Fitting a minibinder to a UPF0033 domain

How does a small helical protein hold on to a surface where greasy and charged side chains sit side by side? Our site, on a UPF0033 domain-containing protein from Pyrodictium, mixes aromatic and aliphatic groups with lysine and arginine, whose positive tips sit on long hydrocarbon stems. Covering such a surface means displacing water, which nonpolar groups give up readily and charges do not. The structures and outcomes we will discuss all come from computation, with each predicted complex assessed at its interface and nothing measured.

Here is the target: MGASTPRTPSHVSRPTTVLGEHLVAQQGEVVDLRGKICPEPYVRAMKLLEQAPKGSVLRIVMDSWRCVIMLVSAVKALGMKVDVAKHDEKSFLITIEKSVEEKKEKS

And here is the starting binder, 92 residues long: MSPEELERMMRRAQRELRRILERYGAERYAGAIRMLDEFFDTFRELMRIQGPRPGNKRVFLESLETFFRFLWYAFRLPDEAYRELMRVENAQ

Co-folded model of the target and the binder:
Amino acid sequence: MGASTPRTPSHVSRPTTVLGEHLVAQQGEVVDLRGKICPEPYVRAMKLLEQAPKGSVLRIVMDSWRCVIMLVSAVKALGMKVDVAKHDEKSFLITIEKSVEEKKEKS
Amino acid sequence: MSPEELERMMRRAQRELRRILERYGAERYAGAIRMLDEFFDTFRELMRIQGPRPGNKRVFLESLETFFRFLWYAFRLPDEAYRELMRVENAQ
């Protein structure tokens, strides 16, 4: 049960309905997959996503455009919310919310 | 290549690739077609995030080739369909 997501208070995370985009680098560790040769980062990311509890947020850093595109495309096709942001000069932070629709979107 | 020229090339390629997949089976390959559309949207987003860079056309084509291999494997495309997809890339 993690947090209940009440409405207003200062924070439980997760708060609620909400999302789309409120994905921040809190909760959930960041998994660094830079420097690996595609498709390895994609395979590892999909395995982590499969193992993650429903409702959790996975944060992954990758530097292979090919693998970022494959991961983001696959995650969207599964109906999950995903955000991509710049991490450093050559890499991206990908944030995936495993919670599927239905749940009040905060996302 | 200018960003505008690259975008025009990408739009033409996307239309041609979609038509190929539809010809081999729009219902059978509906998932592949959705992933193709997501590929193009995602690539545009990565370009916005990283900003203009030399070699965006080369990175696009390399990423597209990797994506075709993924489609071929994951959706079991006939070899003929895979070769048609590759011809679109090679014409760019």

The binder's second helix lies across the target's helical residues W65, I69, V72 and S73 and reaches the strand residues V84 and F92. Its third helix meets the target's W65, R66 and M70. At each step we compare a variant with the parent sequence, the best design so far. Mutations are always in the binder.

We begin with E38→L, and the variant scores far above the starting design. The glutamate, in the second helix, lay against the target's S73 and K76 and formed a salt bridge with the lysine. Leucine keeps both neighbors without the charge pairing, while the binder's Q50 gains a hydrogen bond to the backbone of target S91. Presumably, covering the lysine's stem is worth more here than pairing with its tip. L38 enters the parent sequence.

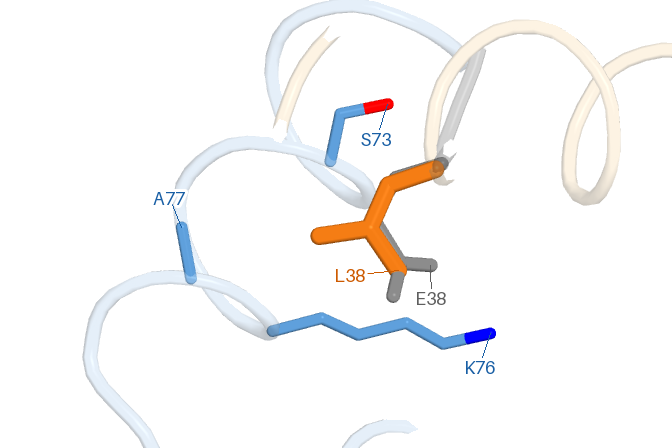
E38→L beside target S73, K76 and A77, with the old side chain in gray, the new one in orange and target residues in blue. Dashes in these pictures mark polar contacts in a single prediction; a bond that most other predictions lack is treated as absent in the text.

Next come R11→E and L38→E, which are predicted to be strongly deleterious. Position 11, in the first helix, has no lasting contact with the target in either form. The restored glutamate touches K76 but loses S73 and makes no salt bridge. Given the previous step, losing leucine is the likely cause, and we keep it.

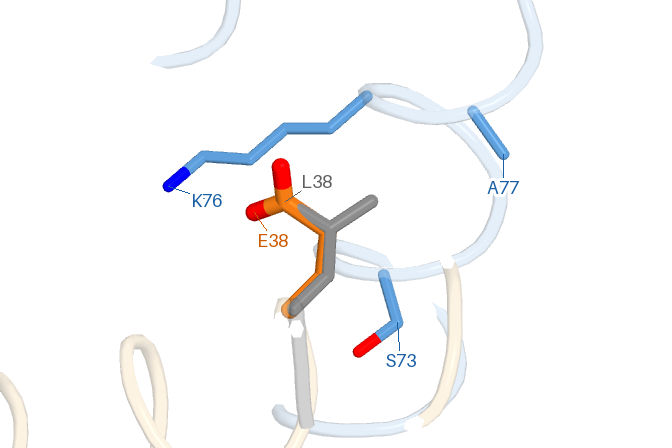
L38→E beside target S73, K76 and A77.

With M47→I and T66→D, the modelled interaction is essentially unchanged. Isoleucine meets target W65 as methionine did. In the third helix, threonine only grazed the target's R66 and M70, whereas aspartate forms a salt bridge with R66. The binder's E45 also pairs with target K76, though its M35 loses target S73. New salt bridges evidently do not guarantee a gain, and the parent sequence stands.

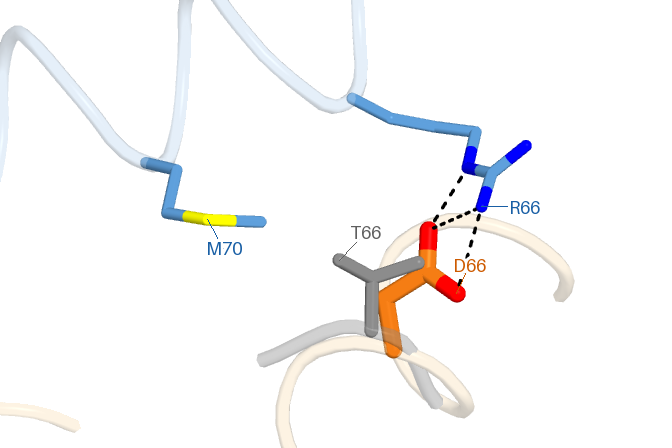
T66→D near target R66 and M70.

Q50→M together with N56→M scores above the parent sequence. Glutamine 50, late in the second helix, touched target W65 and F92 and hydrogen-bonded to the backbone of S91. Methionine gives up that bond but spreads across W65, K86, K90, S91 and F92. At 56, in the third helix, a glancing contact with W65 becomes a fuller one, and the binder's T42 gains a hydrogen bond to target S73. Flexible, nonpolar methionine plausibly suits these rings and lysine stems. Both mutations go forward, their shares unseparated.

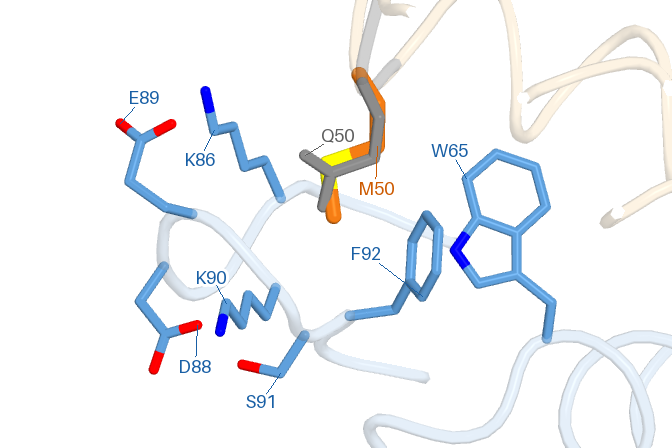
Q50→M among target W65, K86, K90, S91 and F92.

Now F39→W, E62→N and S63→D: the modelled interaction gets weaker. Tryptophan meets target I69 as phenylalanine did, position 62 still only brushes target R66, and aspartate 63 adds a salt bridge to serine's contact with that arginine. Meanwhile the binder's V59 loses target W65. That loss may outweigh the new charge pair, but we cannot single out a mutation, and none is kept.

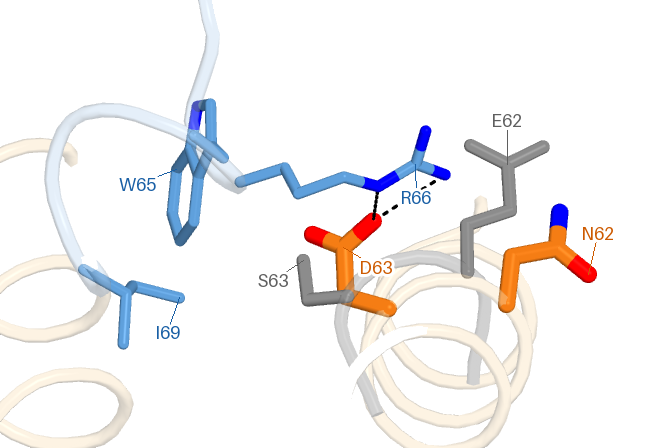
S63→D and E62→N near target W65, R66 and I69.

The combination of E45→L, T66→D and F67→L is predicted to be beneficial. Glutamate 45 had no stable partner, and leucine reaches the target's V84, extending the second helix's nonpolar face. Aspartate 66 trades threonine's hydrogen bond to target R66 for a salt bridge. Leucine 67 just skims target M70, where phenylalanine made no regular contact. Since T66→D was part of a neutral pair earlier, L45 is an attractive explanation, though it is not isolated. All three join the parent sequence.

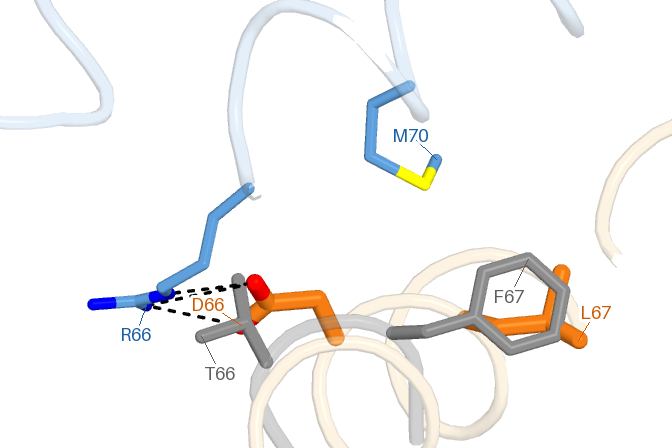
T66→D and F67→L near target R66 and M70.

Making L38→M and D66→S leaves the variant far below the parent sequence. Leucine 38 by now touches target S73, K76 and A77, and methionine misses A77. Serine keeps a hydrogen bond to target R66 in place of the salt bridge. The binder's M35 also loses target S73 and A74, and its T42 loses the bond to S73. Either mutation could be responsible, so L38 and D66 stay.

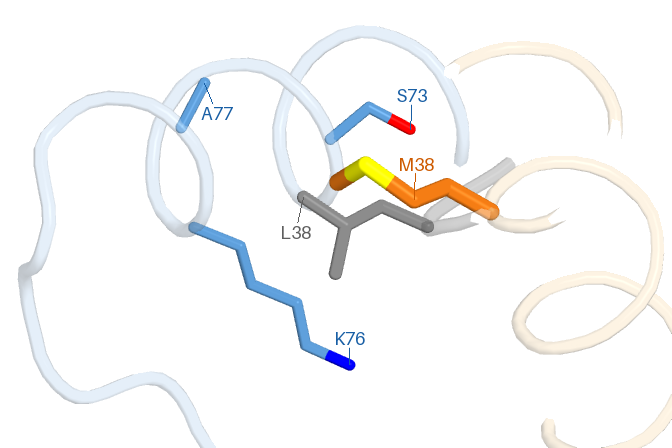
L38→M beside target S73, K76 and A77.

For L38→F with F70→L, the modelled interaction gets much weaker. Phenylalanine 38 retains only target K76, and the same M35 and T42 contacts disappear. Leucine 70, in the third helix, fails to hold target M70 as the ring did. Although both replacements at 38 had company, their shared losses suggest that leucine's shape matters as well as its greasiness. We keep neither mutation.

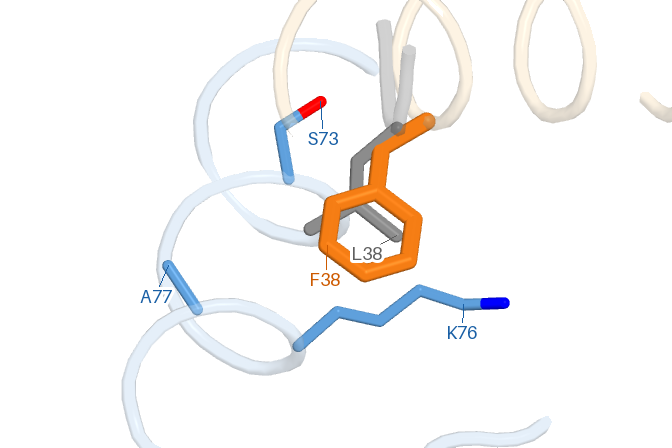
L38→F beside target S73, K76 and A77.

T42→I, L45→F and L46→E together are predicted to be severely deleterious. The variant cannot be placed reliably on the target, so we can only read what was removed. T42 touched target I69 and V72 and bonded to S73, L45 met V84, and L46 nestled among W65, V68, I69 and F92. Burying a carboxylate in that last, nonpolar setting is the likeliest trouble. The parent sequence remains.

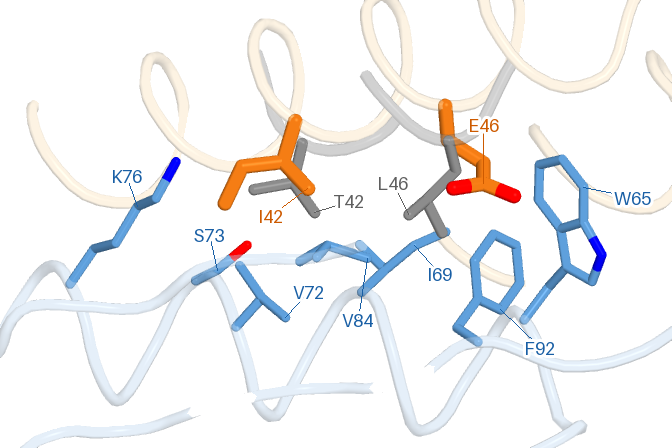
L46→E and T42→I, laid onto the parent sequence's pose, near target W65, I69, V72, S73 and F92.

With M56→I and D66→E, the variant scores well below the parent sequence and is dropped. Isoleucine still touches target W65, and glutamate still forms a salt bridge with target R66. The visible loss is the hydrogen bond from binder T42 to target S73. The longer acid or the branched isoleucine might shift the binder, but the contacts do not really explain so large a fall.

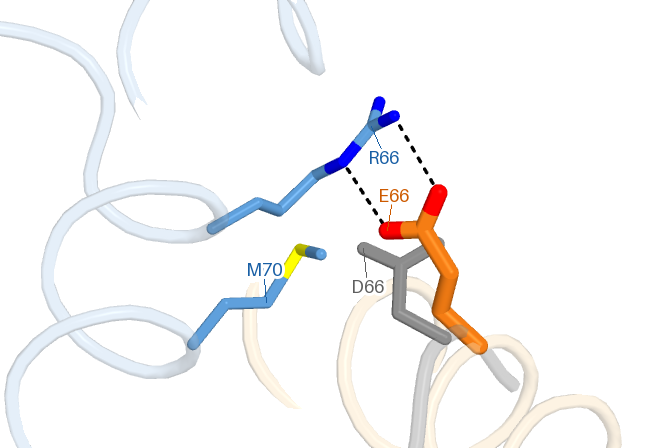
D66→E near target R66 and M70.

Under F39→H, E62→S and D66→S, the modelled interaction gets weaker. Histidine keeps the contact with target I69, though with a more polar ring, and position 62 stays at the fringe of target R66. Serine 66 gives up the salt bridge, only grazing R66 and M70, and binder M35 loses target A74. Both variants with serine 66 have fared worse, which is consistent with a preference for aspartate. Nothing carries forward.

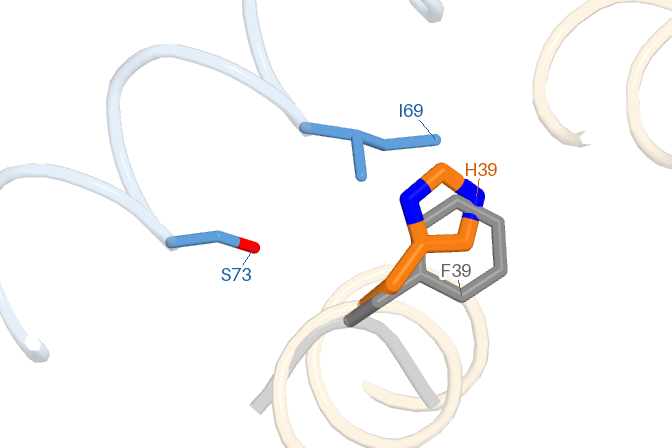
F39→H beside target I69 and S73.

V59→F, on its own, is predicted to be strongly deleterious. Valine sits in the third helix against target W65, and phenylalanine touches both W65 and I69. Yet the binder's M47 loses W65, and its M50 loses a contact with target E89. The larger ring seems to gain its reach by displacing its neighbors, so valine stays.

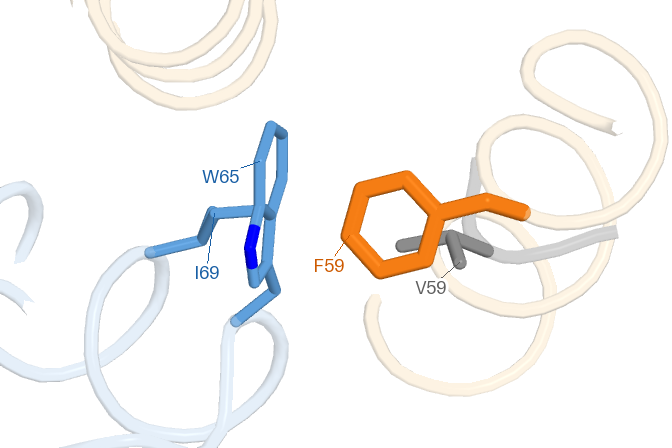
V59→F against target W65 and I69.

The pair V59→M and S63→G scores far below the parent sequence. Methionine maintains contact with target W65, while glycine drops serine's faint contacts with target R66 and I69 and may loosen the helix. The same M47 and M50 contacts vanish, hinting that even a flexible side chain can be too long at 59. Both mutations are discarded.

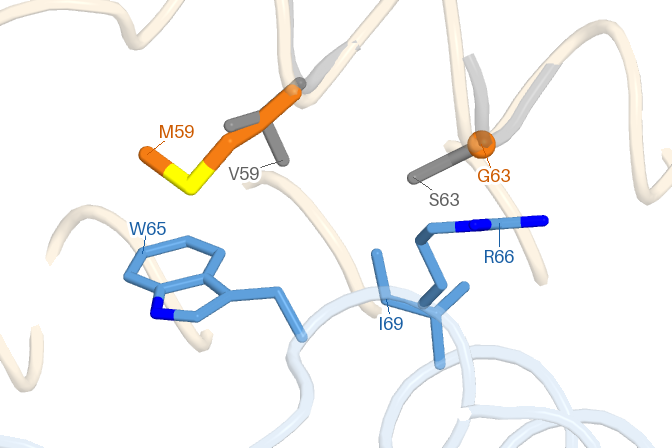
V59→M and S63→G near target W65, R66 and I69.

With R53→Y and V59→W, the modelled interaction gets much weaker. Arginine 53, in a binder loop, hydrogen-bonded to the backbone of target E89, and tyrosine finds no lasting partner. Tryptophan touches target W65, but once more those M47 and M50 contacts go. Every larger residue at 59 has done this, which points to crowding. The parent sequence is unchanged.

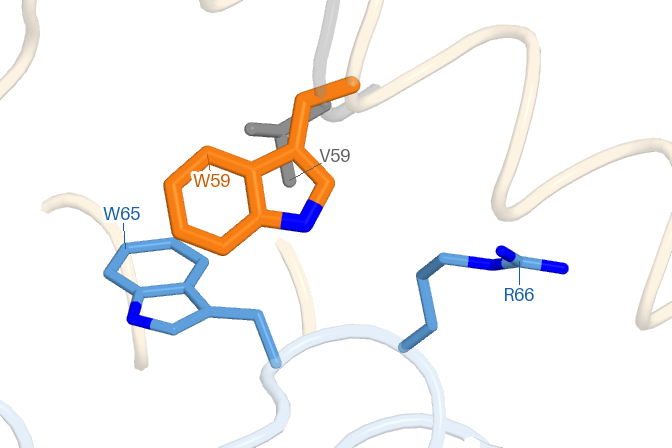
V59→W near target W65 and R66.

The single mutation M56→E is predicted to be neutral. Methionine lay against target W65, and glutamate makes no persistent contact, so that interaction appears dispensable. In hindsight, Q50→M probably supplied the gain when the two methionines arrived together. With no improvement, M56 stays.

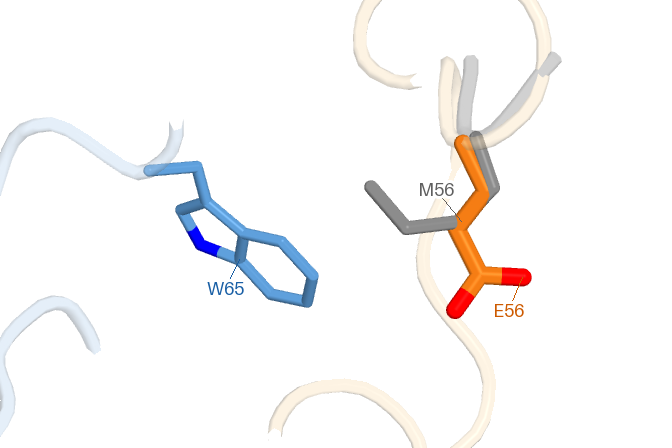
M56→E beside target W65.

M35→L, F39→W and L46→D put the variant far below the parent sequence, with no trustworthy arrangement of the complex. In the parent sequence, M35 covers target S73 and A74, F39 meets I69, and L46 fills the nonpolar patch. An earlier variant containing W39 still docked, whereas neither variant with an acid at 46 does so reliably. That casts suspicion on the buried charge, and we retain none of the three.

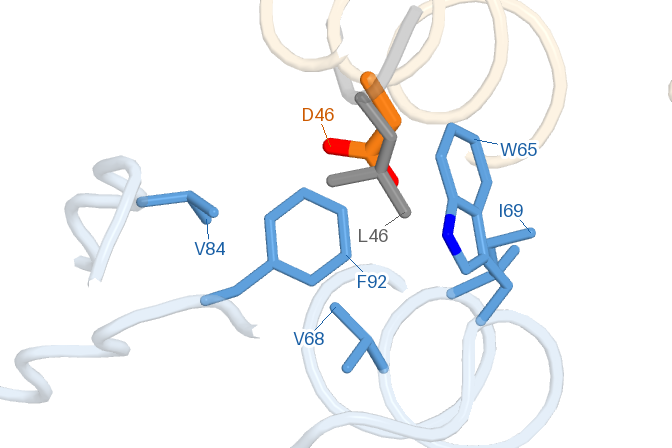
L46→D, laid onto the parent sequence's pose, among target W65, V68, I69, V84 and F92.

L45→F with M50→Q is predicted to be strongly deleterious. Phenylalanine meets target V84 just as leucine did. Glutamine retains target W65, K86 and F92 but loses E89, K90 and S91. This fits the idea that methionine's spread matters, although the bulkier ring at 45 may also cost something. Neither is adopted.

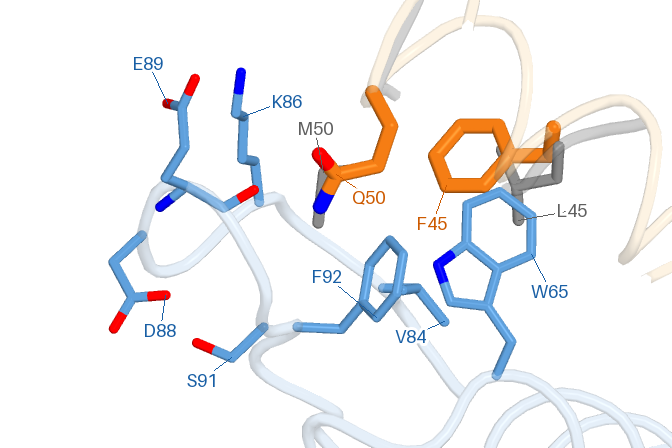
M50→Q and L45→F near target W65, V84, K86, E89, S91 and F92.

The best design therefore carries E38→L, E45→L, Q50→M, N56→M, T66→D and F67→L. It scores far above the start, and its interface is predicted with confidence.

Its sequence is: MSPEELERMMRRAQRELRRILERYGAERYAGAIRMLDLFFDTFRLLMRIMGPRPGMKRVFLESLEDLFRFLWYAFRLPDEAYRELMRVENAQ

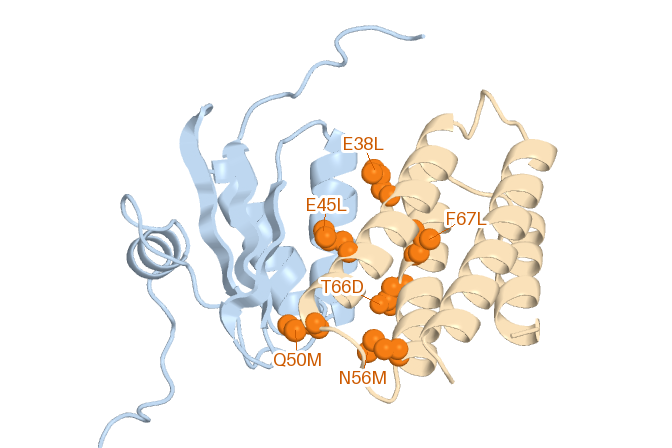
The whole final complex, with the target in pale blue, the binder in pale orange and side chains that differ from the start as orange spheres.

So what does this target want? The predictions favor a largely nonpolar face along the binder's second helix, with leucine at 38 against target S73, K76 and A77, and leucine at 46 among W65, V68, I69 and F92. Binder F39, F43, M47 and I49 fill out that face, and T42 offers a hydrogen bond to target S73. From the third helix, a compact valine at 59 suits target W65, while position 56 tolerates a charge.

On evidence from combined mutations, the predictions also favor leucine at 45 beside target V84, methionine at 50 reaching F92 and the adjoining loop, and aspartate at 66 facing R66. They argue against extra bulk at 59, against exchanging leucine 38 for glutamate and probably for methionine or phenylalanine, and most likely against an acid at 46. Above all, they favor side chains that fit without dislodging their neighbors, even at the price of a salt bridge.